Substitutions in a nanobody designed against a spore coat protein

The starting design was a 121-residue nanobody (VHH), modelled against the β-strands and connecting loops of a spore coat protein. All structures and effects described here came from computation rather than experiment.

Target sequence: MRRKQFPDRTDWLSFFETWPDEGFERDMPIEYQDLTFRFENEEERFVVTMSLGVQEFSLKAIRKKDASVLGVYAFKTVRHVEIKKDRQHQKELLILLDGVERFVITIEITFLPSFCIMVKEHFSGE

Starting design: EVKLVESGGGLVQPGGSLRLSCAASGRISSILVTGWYRQTPGKQRDLVAGISSSGETDYGDSVKGRFTISRDNTKNTVYLQMNSLKPEDTAVYYCAAHTLGLRSGGKKTYWGQGTQVTVSS

Co-folded model of the target and the binder:
Amino acid sequence: MRRKQFPDRTDWLSFFETWPDEGFERDMPIEYQDLTFRFENEEERFVVTMSLGVQEFSLKAIRKKDASVLGVYAFKTVRHVEIKKDRQHQKELLILLDGVERFVITIEITFLPSFCIMVKEHFSGE
Amino acid sequence: EVKLVESGGGLVQPGGSLRLSCAASGRISSILVTGWYRQTPGKQRDLVAGISSSGETDYGDSVKGRFTISRDNTKNTVYLQMNSLKPEDTAVYYCAAHTLGLRSGGKKTYWGQGTQVTVSS
Repeated sequence: MRRKQFPDRTDWLSFFETWPDEGFERDMPIEYQDLTFRFENEEERFVVTMSLGVQEFSLKAIRKKDASVLGVYAFKTVRHVEIKKDRQHQKELLILLDGVERFVITIEITFLPSFCIMVKEHFSGE
Repeated sequence: EVKLVESGGGLVQPGGSLRLSCAASGRISSILVTGWYRQTPGKQRDLVAGISSSGETDYGDSVKGRFTISRDNTKNTVYLQMNSLKPEDTAVYYCAAHTLGLRSGGKKTYWGQGTQVTVSS
């Protein structure tokens, strides 16, 4: 079974449990759409924007208590996005970016139970 | 911007040891991997060793077991301990910082000026 490059419409609606800001075209491939999802957990509020056709994915994380910006992240050269966990209390993404030389870059984002972002470099096996 | 300064190169006999240092300054928080590369005239730079921000290491096949990369976070300095040196290790050694701008999404590699290592009788 060939793994798809990006989660589809149903996957994202299930994962974020909300509609994006703009319309979400049913019959258009995900990579042709620019999408913004606004959602939250107990402590944080998130804005996720994706333009996967041009390999871009961005995230803004805001602490709800005082509205402080925890981080603003922009990822370019996005090759692959995988939903790692999509459970009632566990939401995690894996994003694969181009690296340099024998390294590739993975971004692991946890949205539930609390915000965590991990940037790692991996040897590609060459 | 990231600035890298290498030191520790020199002339050494076969079987000898050298320790290279790479001191980083500037926007060092953007560094994902610090690596040592080497280049002989007319050839491309080859990866010798790399160390990630989390401390994971990788080595080129020809140096594995002889070279050790390490980092001192208090000095923002990465070291390459080179043991059992061979004439084939003669090269200019470059420190490189592979960065990711998390806000911009930009990737960039910063290079030091290089330090000569010569292994000869």

Numbering is sequential along each chain, and residues belong to the binder unless assigned to the target. In CDR1, Leu32 lay against target Ile105, Val119 and Glu121, and Val33 against target Phe103 and Glu121. In CDR2, Ser52 met target Glu121, while Asp58 formed a salt bridge with target Arg102 and touched target Phe123. Framework residues Tyr37 and Leu47 rested on target Glu101 and Arg102, respectively.

In CDR3, His98, Leu100 and Leu102 covered target Val100, Ile105 and Val119, respectively. The backbones of Leu102 and Gly105 hydrogen-bonded to that of target Ala74, and Lys107 hydrogen-bonded to target Thr77.

1. Glu56→Ser yielded a binder predicted to grip the target less firmly than the starting design. Glu56, in CDR2, had only grazed target Glu121, and the serine candidate could not be placed reliably on the target. So faint a contact did not explain the loss. Glutamate was kept.

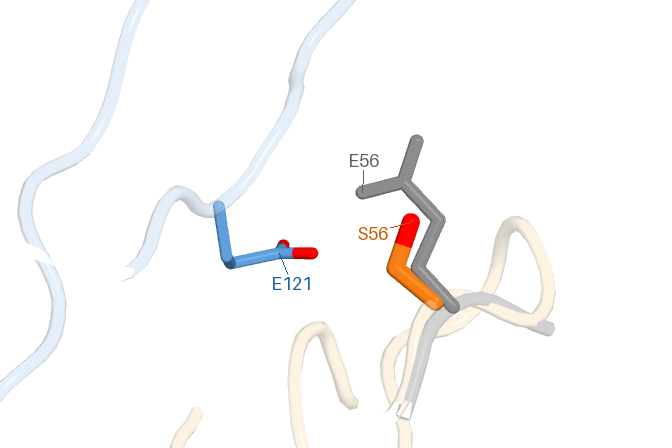
Glu56→Ser overlaid on the earlier pose near target Glu121, with the old side chain gray, the new one orange and the target residue blue. The close-ups each come from a single predicted structure, whose polar contacts are dashed; the text goes by what most predictions agree on, which may be fewer bonds.

2. Leu32→Val made the nanobody a looser binder than the starting design, by prediction. Leucine had spanned target Ile105, Val119 and Glu121, whereas valine gave no dependable model of the complex. Being shorter and branched nearer the backbone, valine may have failed to reach across this patch. Leucine stayed.

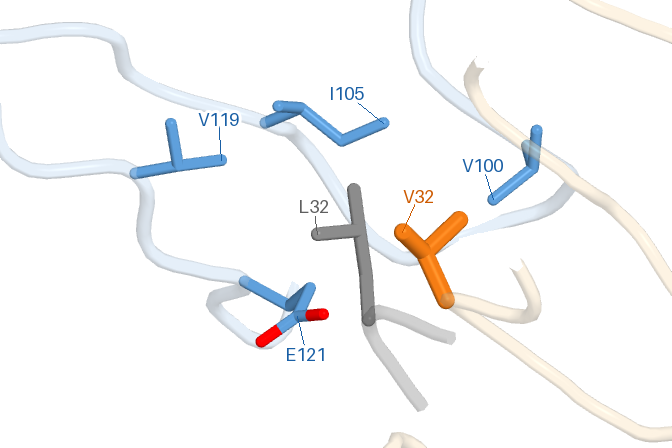
Leu32→Val with target Val100, Ile105, Val119 and Glu121.

3. Gly105→Ser hindered predicted binding relative to the starting design. Glycine had made a backbone hydrogen bond with target Ala74, and with serine the binder's position became uncertain. Glycine permits backbone angles and close approaches that other residues resist, which this part of CDR3 may have needed. The substitution was dropped.

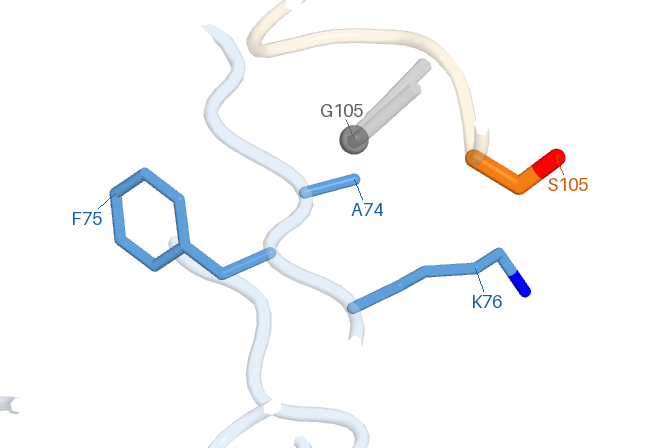
Gly105→Ser with target Ala74, Phe75 and Lys76.

4. Leu32→Val, Leu102→Ile and Ser104→Thr together gave a weaker computed grip than the starting design, which remained the best design so far. Leu102 had joined target Ala74 and Val119, and Ser104 had skimmed target Ala74 and Lys76. No trustworthy arrangement emerged for the candidate. Because Val32 had already been unfavorable alone, the CDR3 substitutions could not be judged.

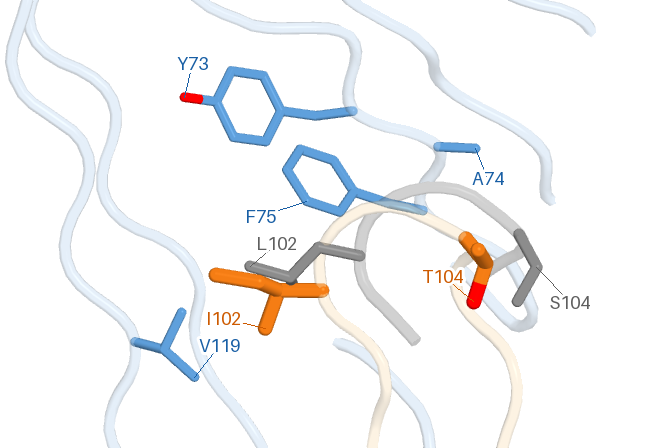
Leu102→Ile and Ser104→Thr with target Tyr73, Ala74, Phe75 and Val119.

5. Leu32→Tyr was predicted to make a far tighter binder than the starting design. Tyrosine kept target Ile105 and Glu121, gave up target Val119, and reached target Gly99 and Val100, hydrogen-bonding to the latter's backbone. A long ring with a polar tip probably suited this site, where nonpolar surface adjoined an accessible backbone. Elsewhere, Val33 exchanged target Glu121 for target Val100, Leu47 reached target Glu101, and Tyr37 replaced its packing against that glutamate with a hydrogen bond. This candidate became the best design so far.

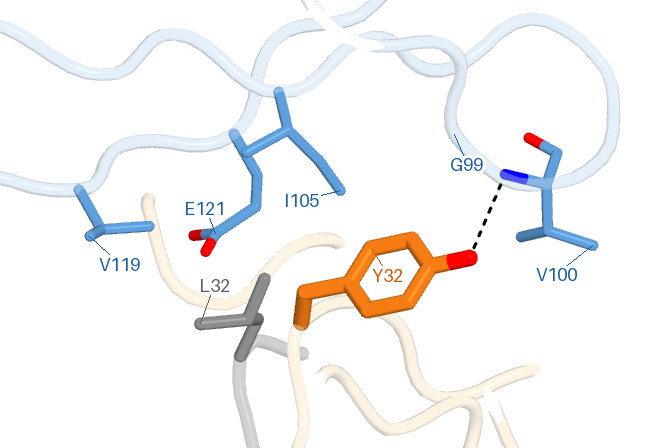
Leu32→Tyr with target Gly99, Val100, Ile105, Val119 and Glu121.

6. Leu102→Val greatly hindered modelled binding compared with the best design so far. Leucine had combined a backbone hydrogen bond to target Ala74 with packing against target Val119, and the valine candidate found no well-defined placement. Valine offers the same backbone groups, so leucine's length and shape probably mattered. Leucine was retained.

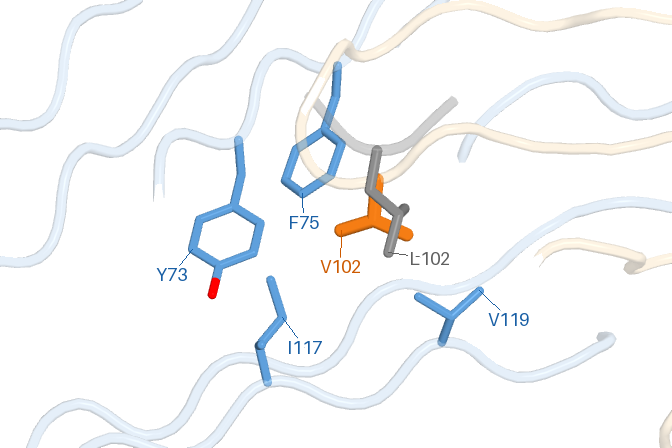
Leu102→Val with target Tyr73, Phe75, Ile117 and Val119.

7. Asp58→Trp with Lys107→Tyr yielded a binder expected to grip far less firmly than the best design so far. Asp58 had paired with target Arg102 while touching target Phe103 and Phe123, and Lys107 had hydrogen-bonded to target Thr77 and the backbone of target Asp98. The new contacts could not be established. Bulky, uncharged rings plausibly disrupted either polar site or both, and neither was kept.

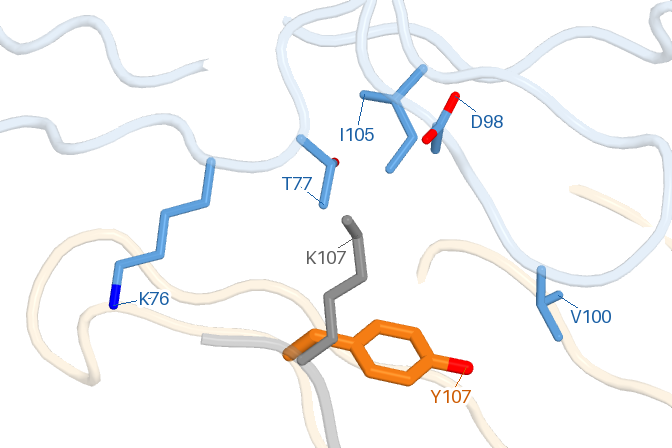
Lys107→Tyr overlaid on the earlier pose, with target Lys76, Thr77, Asp98, Val100 and Ile105.

8. Ser52→Thr, Thr57→His and Ser104→Thr made a tighter predicted binder than the best design so far. Thr52 stayed against target Phe103 and Glu121 but lacked serine's hydrogen bond to that glutamate's backbone. Position 57 still only brushed target Phe103 and Phe123, as position 104 did target Ala74 and Lys76. Hydrogen bonds from Tyr37 to target Glu101 and from Ser54 to the backbone of target Glu121 also disappeared. The contacts did not explain the gain, and all three substitutions were carried forward.

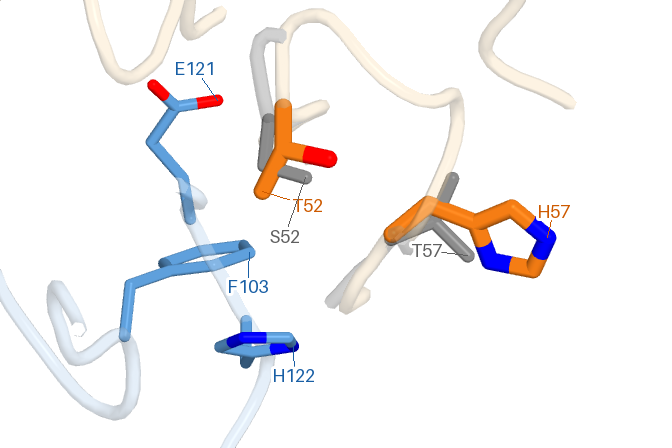
Ser52→Thr and Thr57→His with target Phe103, Glu121 and His122.

9. Tyr32→Trp with Leu102→Phe severely hindered computed binding, and the best design so far stood. The complex could not be modelled with confidence. Tryptophan lacks the hydroxyl that presumably bonded to the backbone of target Val100, while phenylalanine may have been too broad beside target Val119. Either could have been responsible.

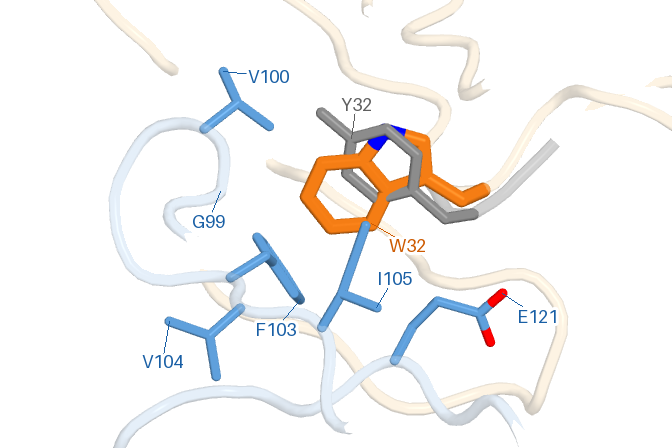
Tyr32→Trp with target Gly99, Val100, Phe103, Val104, Ile105 and Glu121.

10. Tyr32→Leu, Leu102→Pro and Gly106→Ala gave a far weaker predicted grip than the best design so far. No reliable pose resulted. Gly106 had made no lasting contact, but the candidate surrendered the favorable tyrosine, and proline, which has no backbone NH, may have disturbed the pairing with target Ala74. All three were discarded.

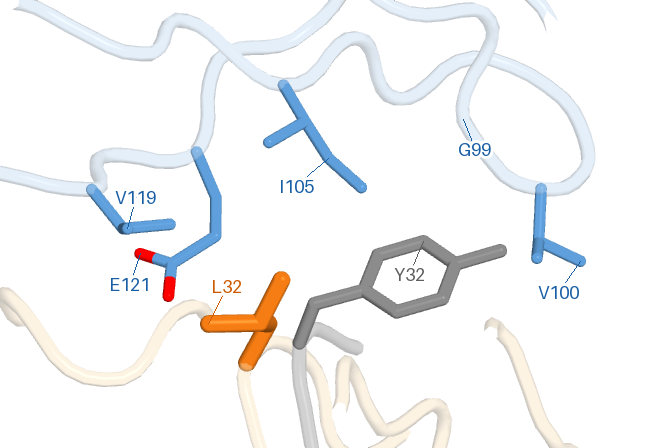
Tyr32→Leu with target Gly99, Val100, Ile105, Val119 and Glu121.

11. Val33→Ser was expected to make a far looser binder than the best design so far. Valine had nestled against target Val100 and Phe103, whereas serine held no steady contact. A new hydrogen bond between the Tyr59 backbone and target Arg102 did not compensate. This hydrophobic patch apparently needed a nonpolar partner, and valine stayed.

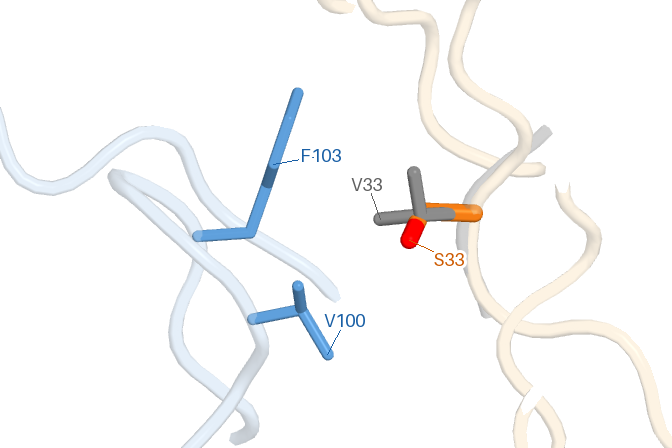
Val33→Ser with target Val100 and Phe103.

12. Leu102→Pro with Lys107→Ile strongly hindered predicted binding, leaving the best design so far unchanged. The candidate's placement was unresolved. Proline may have distorted the backbone facing target Ala74, and an isoleucine side chain could not reproduce lysine's hydrogen bonds to target Thr77 and Asp98. Their separate costs were unknown.

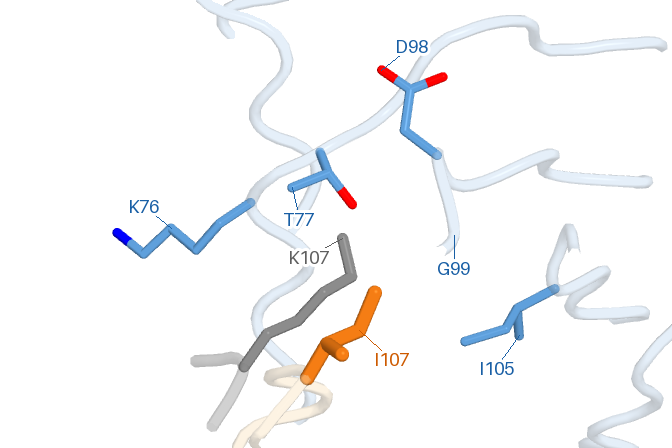
Lys107→Ile with target Lys76, Thr77, Asp98, Gly99 and Ile105.

13. His57→Met with Gly106→Asp yielded a binder computed to grip more firmly than the best design so far. Where glycine had made no stable contact, Asp106 formed a salt bridge with target Lys76. Met57, like histidine, only grazed target Phe103 and Phe123, and Ser54 regained its bond to the backbone of target Glu121. The new charge pair was a plausible cause, although it was not tested alone. Both substitutions were carried forward.

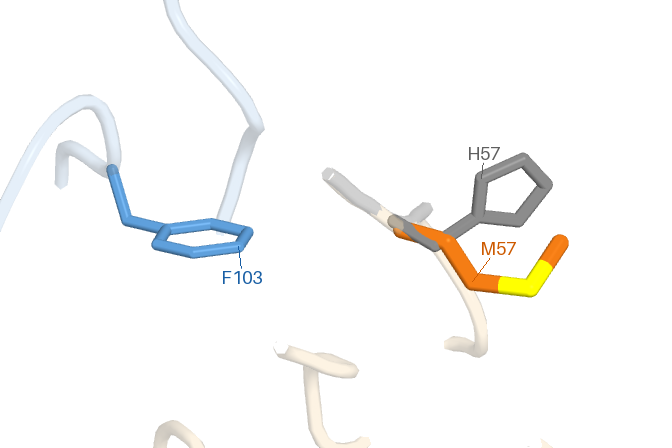
His57→Met with target Phe103.

14. Thr104→Phe made the nanobody a far looser predicted binder than the best design so far. Threonine had only skirted target Ala74 and Lys76, yet phenylalanine left no dependable model of the complex. Lost contacts hardly explained this, but a large ring may have crowded a loop that accommodated serine and threonine. Threonine was kept.

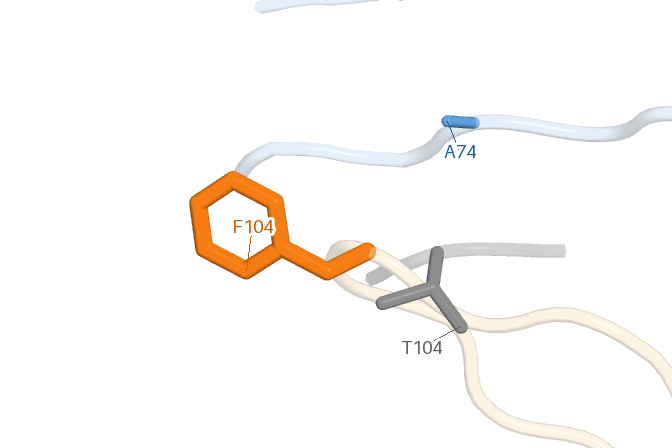
Thr104→Phe with target Ala74.

15. Leu100→Ile with Leu102→Asp greatly hindered modelled binding relative to the best design so far. The leucines had covered target Ile105 and Val119, and their replacements could not be positioned reliably. A charge against nonpolar target Val119 would probably be costly, although altered branching at position 100 may also have contributed. Both leucines stayed.

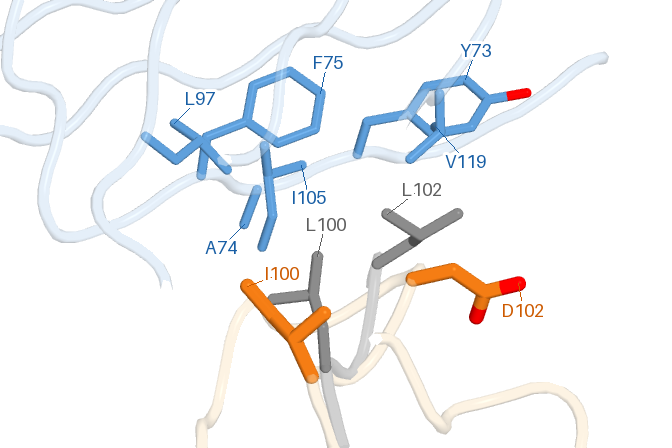
Leu102→Asp and Leu100→Ile overlaid on the earlier pose, with target Tyr73, Ala74, Phe75, Leu97, Ile105 and Val119.

16. Tyr32→Leu yielded a binder predicted to grip far less firmly than the best design so far. Leucine still met target Ile105 and Glu121 but lost target Gly99 and Val100, including the backbone hydrogen bond. Val33 also parted from target Val100, Leu47 from target Glu101, and Ser54 from the backbone of target Glu121. The reversal suggested that tyrosine helped seat other residues as well as making its own contacts. It was retained.

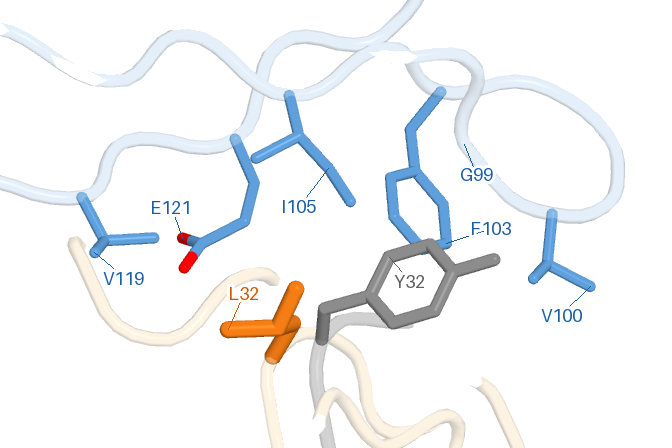
Tyr32→Leu with target Gly99, Val100, Phe103, Ile105, Val119 and Glu121.

17. Met57→His, Gly101→Ser and Arg103→Ile left predicted binding about as tight as in the best design so far. All three positions remained marginal: 57 beside target Phe103 and Phe123, 101 beside target Ala74, and 103 beside target Val72, Ala74 and now Tyr73. Leu102 gained contact with target Phe75, while Ser54 lost its bond to target Glu121. These changes may have been minor or may have offset one another, and none was adopted.

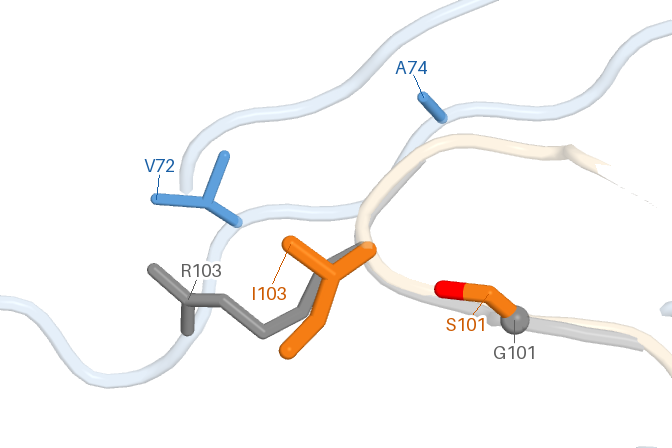
Arg103→Ile and Gly101→Ser with target Val72 and Ala74.

18. Ser53→Tyr with Leu100→Tyr severely hindered computed binding compared with the best design so far. Tyr100 kept target Ile105, reached target Leu97 and hydrogen-bonded to the backbone of target Ala74. Tyr53, however, merely brushed target Glu121, to which serine had hydrogen-bonded, and Ser54 lost its bond to the same residue's backbone. Disruption in CDR2 may have outweighed the added contacts, or Tyr100 may itself have fitted poorly. Neither was kept.

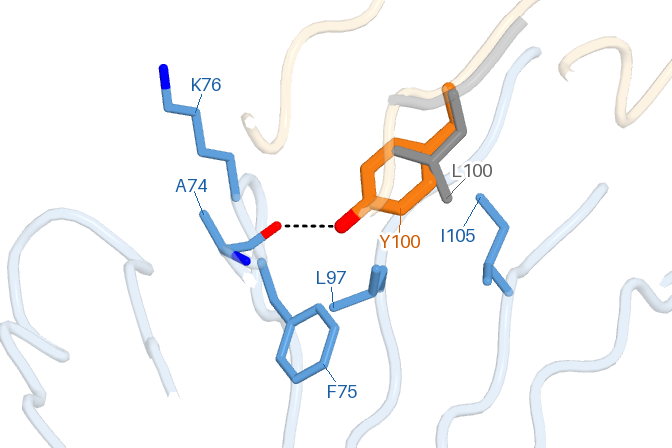
Leu100→Tyr with target Ala74, Phe75, Lys76, Leu97 and Ile105.

Candidate 13 was the best overall, with a confidently modelled interface and far better predicted binding than the starting design. Its net substitutions were Leu32→Tyr, Ser52→Thr, Thr57→Met, Ser104→Thr and Gly106→Asp.

Final design: EVKLVESGGGLVQPGGSLRLSCAASGRISSIYVTGWYRQTPGKQRDLVAGITSSGEMDYGDSVKGRFTISRDNTKNTVYLQMNSLKPEDTAVYYCAAHTLGLRTGDKKTYWGQGTQVTVSS

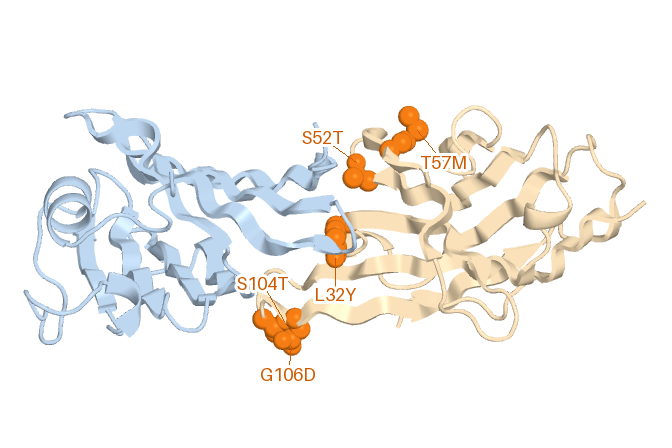
The final complex, with the target pale blue, the binder pale orange and the side chains that differ from the start as orange spheres.

The predictions favored a binder that covered the target's hydrophobic strand surface with closely fitting side chains. The clearest preference was for tyrosine at position 32, which lay on target Ile105 and reached the backbone of target Val100. Nonpolar Val33 against target Val100 and Phe103, and Leu102 against target Val119, were also supported by single substitutions. Leu100 added to this cover, although it was never varied alone. Near the backbone pairing with target Ala74, the models preferred glycine at 105 and a small residue at 104.

Around that core, the favored design offered polar partners: Asp58 for target Arg102, Asp106 for target Lys76, Lys107 for target Thr77 and Asp98, and Ser53 for target Glu121. The evidence for these came from combined substitutions. Glu56, which in the final model hydrogen-bonded to target His122 and the backbone of target Phe123, was preferred to serine.

The predictions argued against shortening the side chain at 32 or 102, placing serine at 33 or 105, and adding a bulky ring at 104. Less conclusively, they disfavored proline or a negative charge at 102, and the exchange of polar partners at 53, 58 and 107 for aromatic or hydrophobic side chains.